Point mutations in a nanobody against a Muribaculaceae DUF3846 protein

The nanobody covered one face of a helix in its target, a DUF3846 domain-containing protein from Muribaculaceae, together with the flanking loops, the N-terminus and parts of nearby strands. All structures and binding outcomes described here were computed, and none was measured.

Target sequence: MKLLPDKAYLIKENGEICQIKPGNGTDFVLEEVQWYVAGFIEVVRLNNQQIMIVDEEGKFNKGHNVFATAIADLNNAIRGNDYIAGDAVICPSAMFR

Starting nanobody: EVQLVESGGGLVQPGGSLTLSCAASGFTFSAYDFAWYRQAPGKKRELVAYIRRRGITNYMKSVKGRFTISRDNAKNSVYLQMNSLRAEDTAVYYCAAIDVMERAAYWGQGTLVTVSS

Predicted starting complex, target first:
């Protein structure tokens, strides 16, 4: 599956990728993204137009997200052997806050 | 066309070993990250191990020390060496390739590993 830059996606830890949309039609509310990532959030800037939303404590109790890690690495949002843990949301910056 | 073909699965006794192979074609192998996933009956698919383009590896806790992922860019192949196999390792094992530049993922068809006395 190829990700489109104007769409939002849930990238699951098990390799599944689902397109998602904000419940209000325009932007995700905090509780929505907390539900998707199953925790309190951290925002990772990918570029000028896109963000990734992850569990801020995911590395303590969740597994590696290979596809999310690859995307973050491609955008230089993580370095070296750093990684993304748990389910992750990627979306346009305009869709969150 | 991108293809991933897993092989090396089979029936093995507890404590035994198997080597899984994933042969890749239809792309520039060195530009991809690779992972092994597995899915046991009635369970969610889970990551087993992955290897980045630059050779960084990682493993789920239950297989660390028993399984080794490797890649051979000259043979366009990814391997999973599985030692000290246990009944809970019984699953269909899938190779996955991640095209970082195109932001796309590809899956193999799977190979069955059965660990049974």
């Amino acid at each position: 599956m190829k990700l489109l830059p104007d769409k939002a996606y849930l990238i699951k830890e098990n390799g599944e990728i689902c397109q998602i949309k904000p419940g209000n039609g325009t932007d995700f509310v905090l509780e929505e993204v907390q539900w998707y990532v199953a925790g309190f959030i951290e925002v990772v800037r990918l570029n000028n137009q896109q963000i990734m939303i992850v569990d801020e404590e995911g590395k303590f109790n969740k597994g590696h997200n290979v596809f999310a890690t690859a995307i973050a690495d491609l955008n230089n949002a993580i370095r070296g052997n750093d990684y993304i843990a748990g389910d992750a949301v990627i979306c346009p910056s305009a869709m969150f806050r | 066309e991108v293809q991933l073909v897993e092989s090396g699965g089979g029936l093995v006794q507890p404590g035994g070993s198997l080597t899984l192979s994933c042969a890749a074609s239809g792309f520039t192998f060195s530009a991809y990250d690779f992972a092994w996933y597995r899915q046991a009956p009635g369970k969610k698919r889970e990551l087993v191990a992955y290897i980045r383009r630059r050779g960084i590896t990682n493993y789920m806790k239950s297989v660390k020390g028993r399984f080794t992922i490797s890649r051979d860019n000259a043979k366009n192949s990814v391997y999973l060496q599985m030692n000290s196999l246990r009944a809970e390792d019984t699953a269909v094992y899938y190779c996955a390739a991640i095209d970082v530049m195109e932001r796309a993922a590809y899956w193999g068809q799977g190979t069955l590993v059965t660990v049974s006395s």

Residues are numbered sequentially along each chain, not by an antibody scheme. Each variant carried one nanobody mutation and was compared with its parent, the best design up to that point.

(1) D33K reversed the charge of a CDR1 aspartate that grazed target A70. It was predicted to destabilize the complex severely. The variant could not be placed reliably on the target, perhaps because a long, positive side chain suited this spot beside the helix poorly.

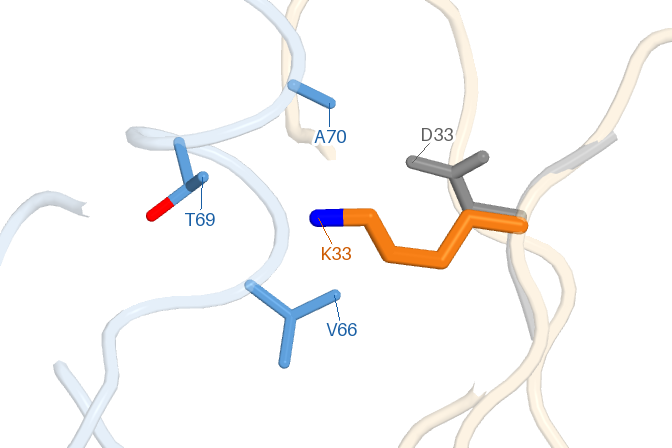
D33K overlaid on the parent's pose, with the old side chain gray, the new one orange and target V66, T69 and A70 blue. Each close-up shows one of several predicted models, with close polar atoms joined by dashes; the description keeps to bonds found in a majority of the models.

(2) Y50K replaced a CDR2 tyrosine that lay against target H64 and V66 and hydrogen-bonded to the histidine. Strong destabilization was predicted. No dependable binding arrangement emerged, suggesting that a flexible, charged chain could not substitute for the ring.

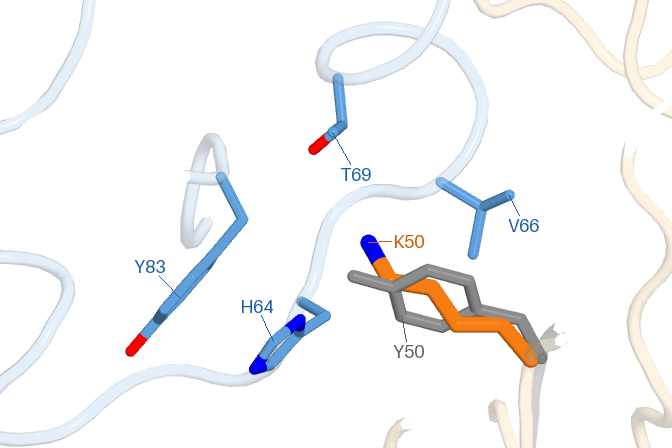
Y50K overlaid on the parent's pose, with target H64, V66, T69 and Y83.

(3) Y32I changed a CDR1 residue that had no persistent contact with the target. The mutation was predicted to stabilize the complex greatly, and this variant became the parent. Isoleucine made no persistent contact either, so the interface did not explain the gain; an effect on loop shape was one possibility.

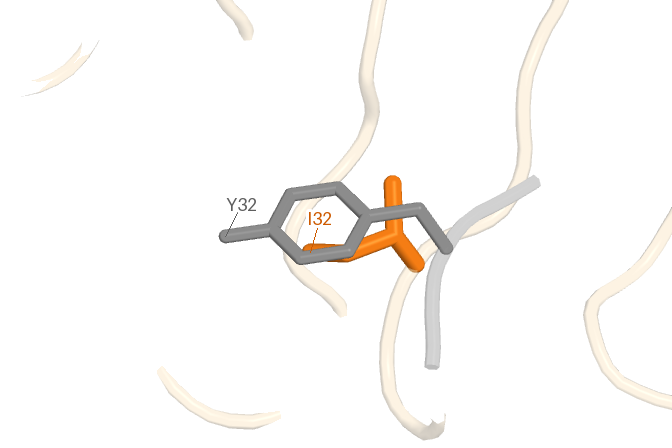
Y32I, with no target residue near enough to show.

(4) V100W enlarged a CDR3 valine that rested on A70 and L74 of the target helix. The predicted complex was far less stable. Its geometry became uncertain, probably because the indole was too large for the space that valine had occupied.

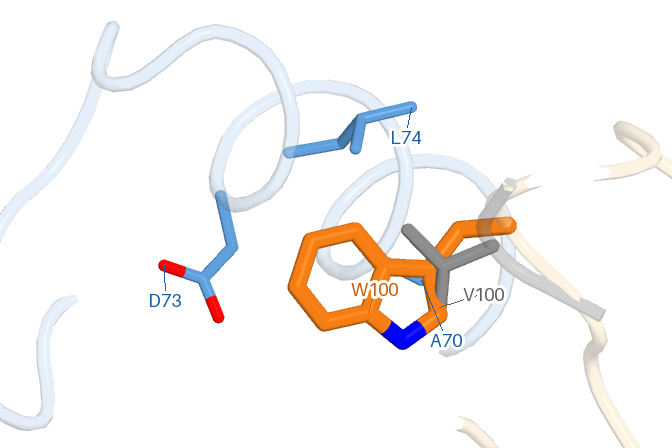
V100W beside target A70, D73 and L74.

(5) Y50K was revisited in the Y32I background, where the tyrosine packed against target H64 and V66. It was again predicted to be strongly destabilizing. The variant had no reliable pose, and since this parent lacked the tyrosine's hydrogen bond, lost packing or a buried charge seemed the likelier cause.

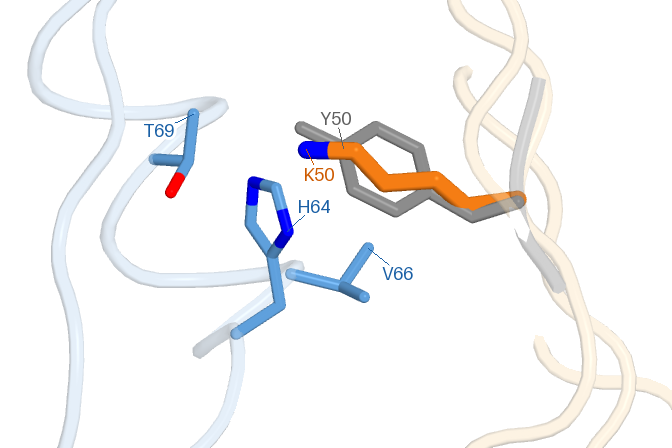
Y50K near target H64, V66 and T69.

(6) E102D shortened a CDR3 glutamate that formed a salt bridge with target K2. Predicted stability was essentially unchanged, and the parent was retained. Aspartate only brushed the lysine, implying that the bridge contributed little.

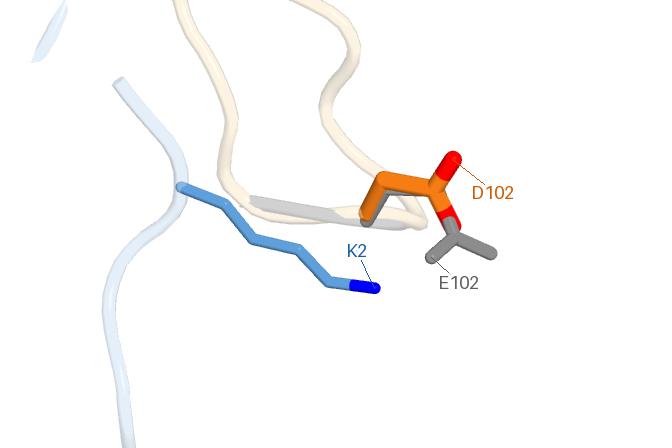
E102D with target K2.

(7) R52Y replaced a CDR2 arginine that hydrogen-bonded to the backbone of target G80 and D82. This was predicted to destabilize the complex. Tyrosine bonded to target H64 instead, while nanobody R53 lost its salt bridge to target D73, and nanobody A35 and N58 lost their packing. Arginine's reach to the target loop may have steadied these other contacts.

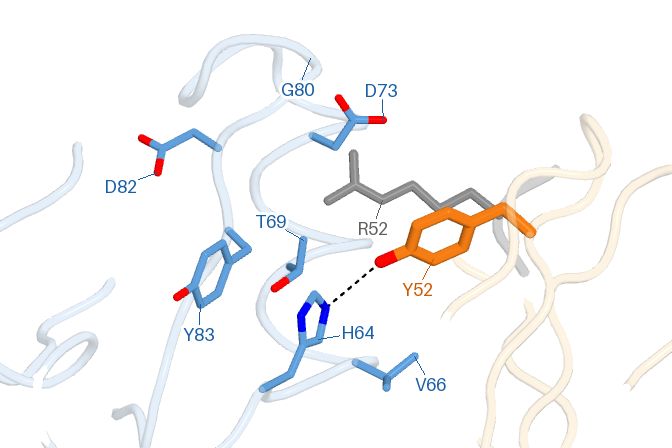
R52Y among target H64, D73, G80 and D82.

(8) I98L moved the branch point of a CDR3 side chain that touched target V66 and F67. The predicted result was a large destabilization. Leucine met target F67 and A70 instead, and nanobody W107 also reached that phenylalanine. Because the two isomers are similarly hydrophobic, shape probably mattered, although the contacts did not explain so large a penalty.

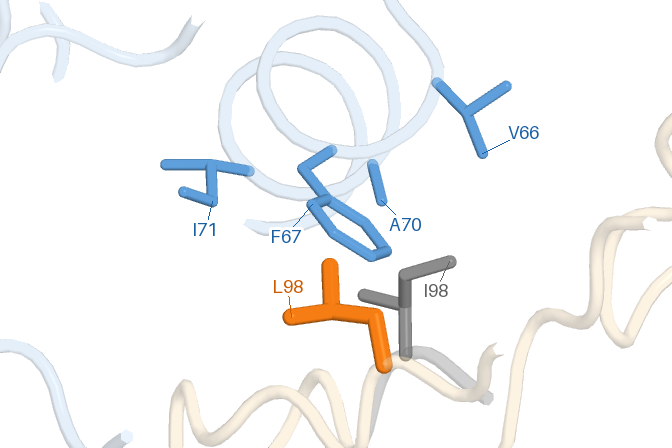
I98L against target V66, F67, A70 and I71.

(9) F29Y added a hydroxyl to a CDR1 phenylalanine without lasting target contacts. It was predicted to stabilize the complex and was carried forward with Y32I. Tyrosine also stayed clear of the target, but nanobody R52 gained a salt bridge to target D73, suggesting an indirect effect on CDR2.

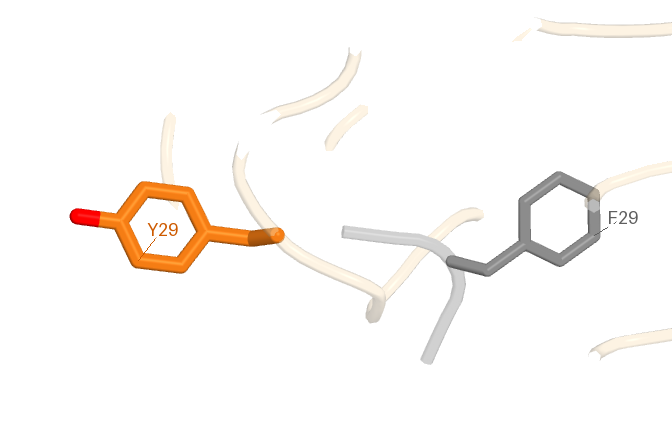
F29Y, with the parent overlaid on the new pose and no target residue close enough to draw.

(10) E102Q neutralized the glutamate paired with target K2. The mutation was predicted neither to stabilize nor to destabilize the complex appreciably, and was not kept. Glutamine hydrogen-bonded to the same lysine. As with aspartate, the salt bridge appeared dispensable.

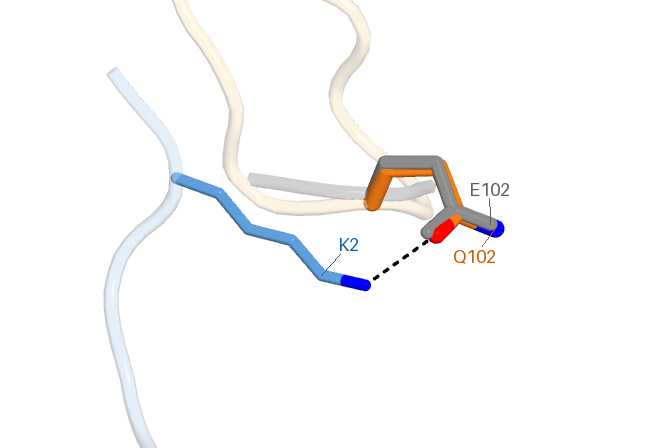
E102Q next to target K2.

(11) A104G removed the methyl group of a CDR3 alanine lying against target K2. Predicted stability fell. Glycine made only glancing contact with target M1, K2 and F67, and may have both reduced packing and loosened the loop.

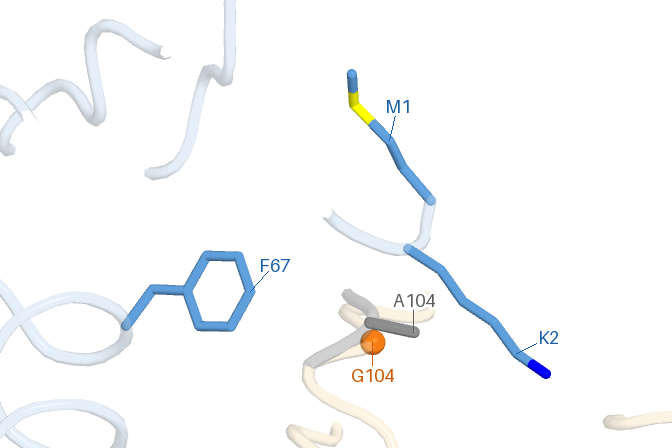
A104G with target M1, K2 and F67.

(12) Y50W put a larger ring in place of the tyrosine that packed against target H64 and V66 and, in this parent, hydrogen-bonded to the former. Destabilization was predicted. Tryptophan kept the packing and reached target T69, but the hydrogen bond disappeared, as did that between nanobody R52 and target G80. An aromatic ring alone was apparently insufficient.

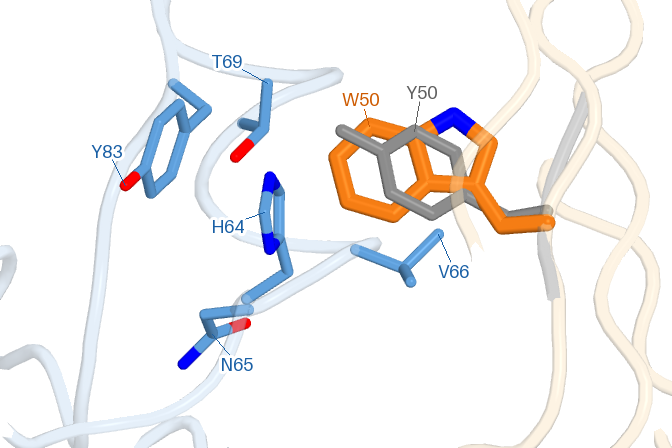
Y50W beside target H64, V66, T69 and Y83.

(13) R103W exchanged a CDR3 arginine that hydrogen-bonded to target Q50 and, backbone to backbone, to target L3. It was predicted to stabilize the complex, and joined Y32I and F29Y in the parent. Tryptophan preserved the backbone bond while packing against target L3, L46, Q50 and I71. This largely nonpolar patch probably suited an indole better than a charged group.

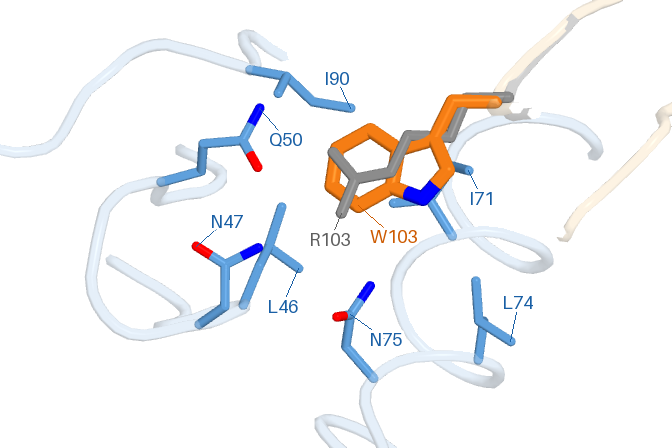
R103W among target L46, Q50, I71 and L74.

(14) R52H shortened the arginine that now formed a salt bridge with target D73 and bonded to the backbone of target G80 and D82. The complex was predicted to be destabilized. Histidine scarcely reached target D73, and nanobody R54 lost its own bridge to that residue. Packing by nanobody A35 and the hydrogen bond from Y50 also vanished. Histidine presumably lacked the necessary length and charge.

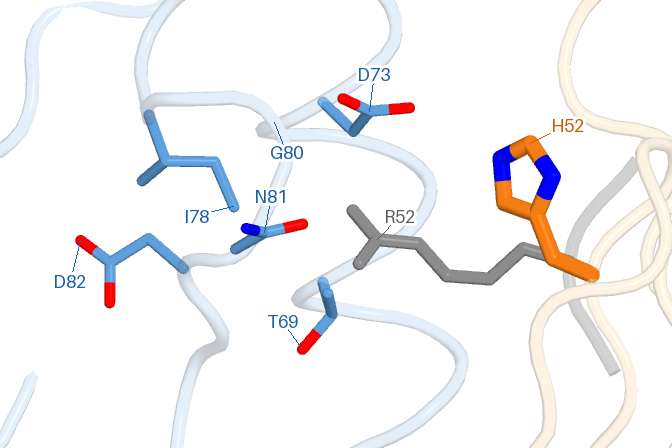
R52H near target D73, G80, N81 and D82.

(15) A104L enlarged the alanine resting on target K2. A steep loss of stability was predicted. Leucine contacted both M1 and K2 of the target, but its bulk may have strained the adjacent backbone pairing. Taken with the glycine variant, this suggested a site fitted to a methyl group.

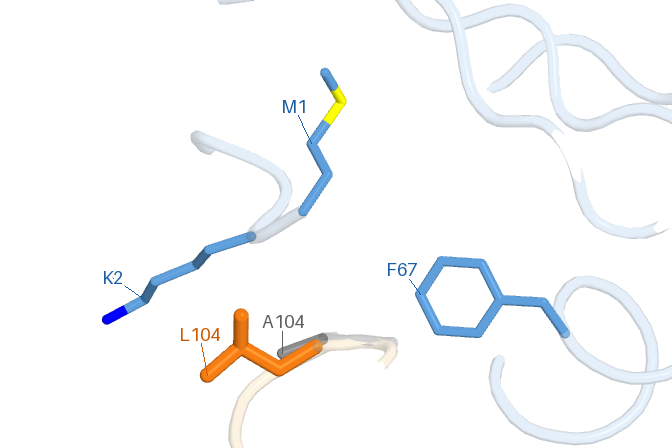
A104L against target M1, K2 and F67.

(16) R52Y was repeated in the current parent, whose arginine engaged target D73 as well as G80 and D82. The prediction was once more for destabilization. Tyrosine hydrogen-bonded to target H64 and packed against it, V66 and T69. Meanwhile, nanobody N58 lost its hold on that histidine, and nanobody I56 left target N81. The new packing seemingly could not make up for these losses.

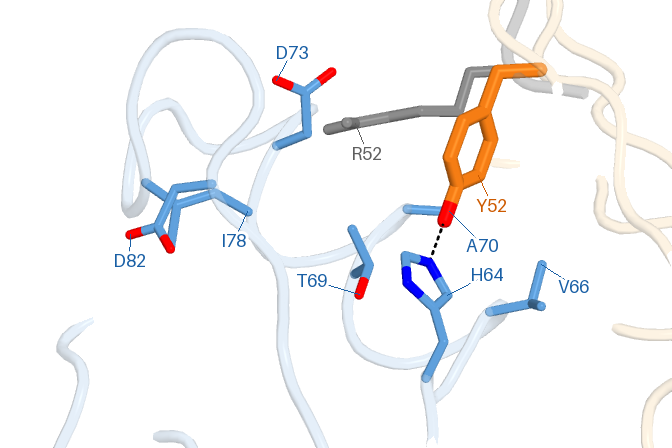
R52Y with target H64, V66, T69, D73 and D82.

(17) R52A truncated the same arginine, the partner of target D73, G80 and D82. It too was predicted to destabilize the complex. Alanine had no sustained target contact, nanobody Y50 lost its hydrogen bond, and nanobody I56 lost its packing. Since small and aromatic replacements both fared worse, the common cause was probably the absence of arginine's polar network.

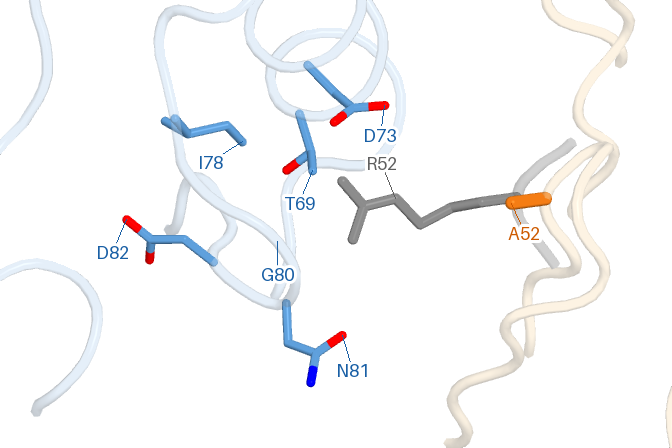
R52A beside target D73, G80, N81 and D82.

(18) I98W enlarged the isoleucine, which in this parent packed only against target F67. The modelled complex was destabilized. Tryptophan touched target L3, F67, A70 and I71, and nanobody W107 gained contact with target F67, while nanobody W103 exchanged target L46 for L74. As with leucine, added contacts apparently did not replace isoleucine's fit.

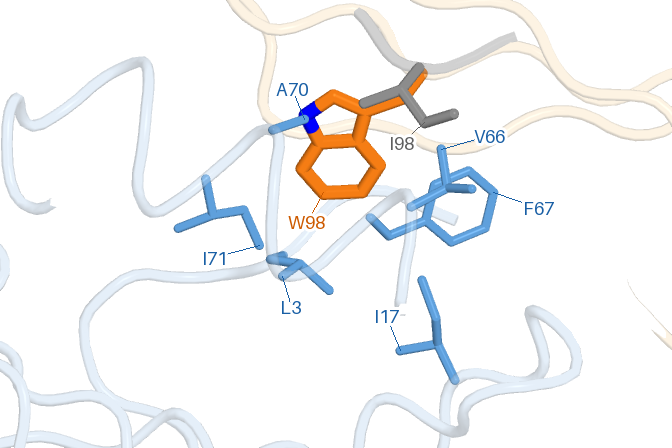
I98W among target L3, F67, A70 and I71.

(19) D33I placed a hydrophobic residue where aspartate lightly touched target A70. This mutation was predicted to be destabilizing. Isoleucine packed against target V66 and A70, so the contacts offered no clear explanation. Given the lysine result, aspartate may have helped to organize the nanobody's own loops.

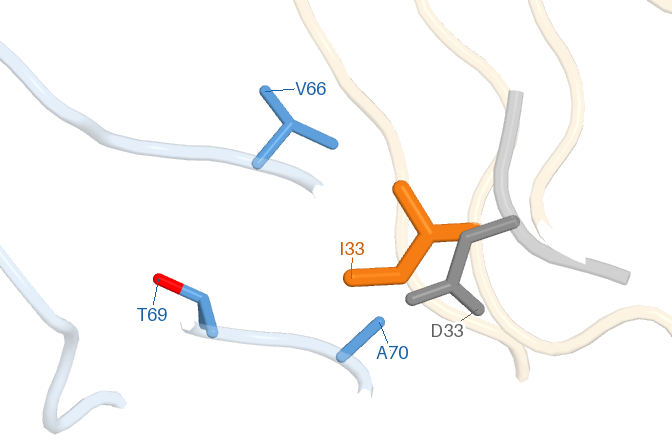
D33I near target V66, T69 and A70.

The best design was variant 13, which combined F29Y, Y32I and R103W. Its interface was modelled with confidence, and its complex was predicted to be far more stable than that of the starting nanobody.

Final nanobody: EVQLVESGGGLVQPGGSLTLSCAASGFTYSAIDFAWYRQAPGKKRELVAYIRRRGITNYMKSVKGRFTISRDNAKNSVYLQMNSLRAEDTAVYYCAAIDVMEWAAYWGQGTLVTVSS

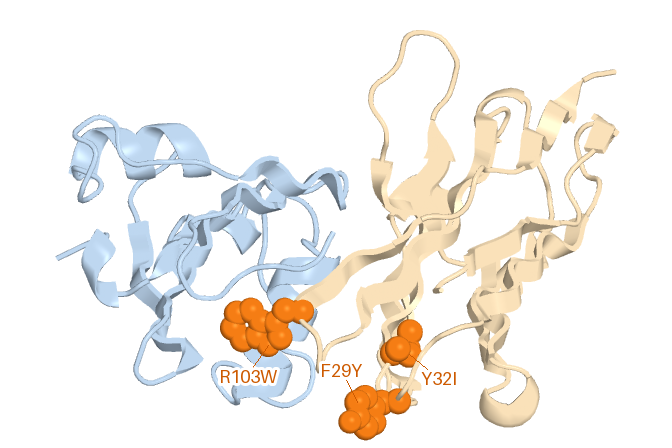
The final complex, with the target pale blue, the nanobody pale orange and the mutated side chains as orange spheres.

Overall, the predictions favored a binder that combined closely fitted hydrophobic packing in CDR3 with a polar network in CDR2. In CDR3, they preferred tryptophan at 103 on the patch formed by target L3, L46, Q50 and I71, isoleucine at 98 against target F67, a compact valine at 100 against target L74, and alanine at 104, between the two residues paired with the target's N-terminal backbone. Position 102 tolerated glutamate, aspartate or glutamine.

In CDR2, they favored tyrosine at 50 against target H64 and V66, and arginine at 52 to span target D73 and the backbone of G80 and D82. In CDR1, tyrosine at 29, isoleucine at 32 and aspartate at 33 were preferred despite little or no direct contact. The predictions argued against lysine at 33 or 50, tryptophan at 50, added bulk at 100 or 104, glycine at 104, and every replacement tried at 52 and 98, even those that touched more of the target.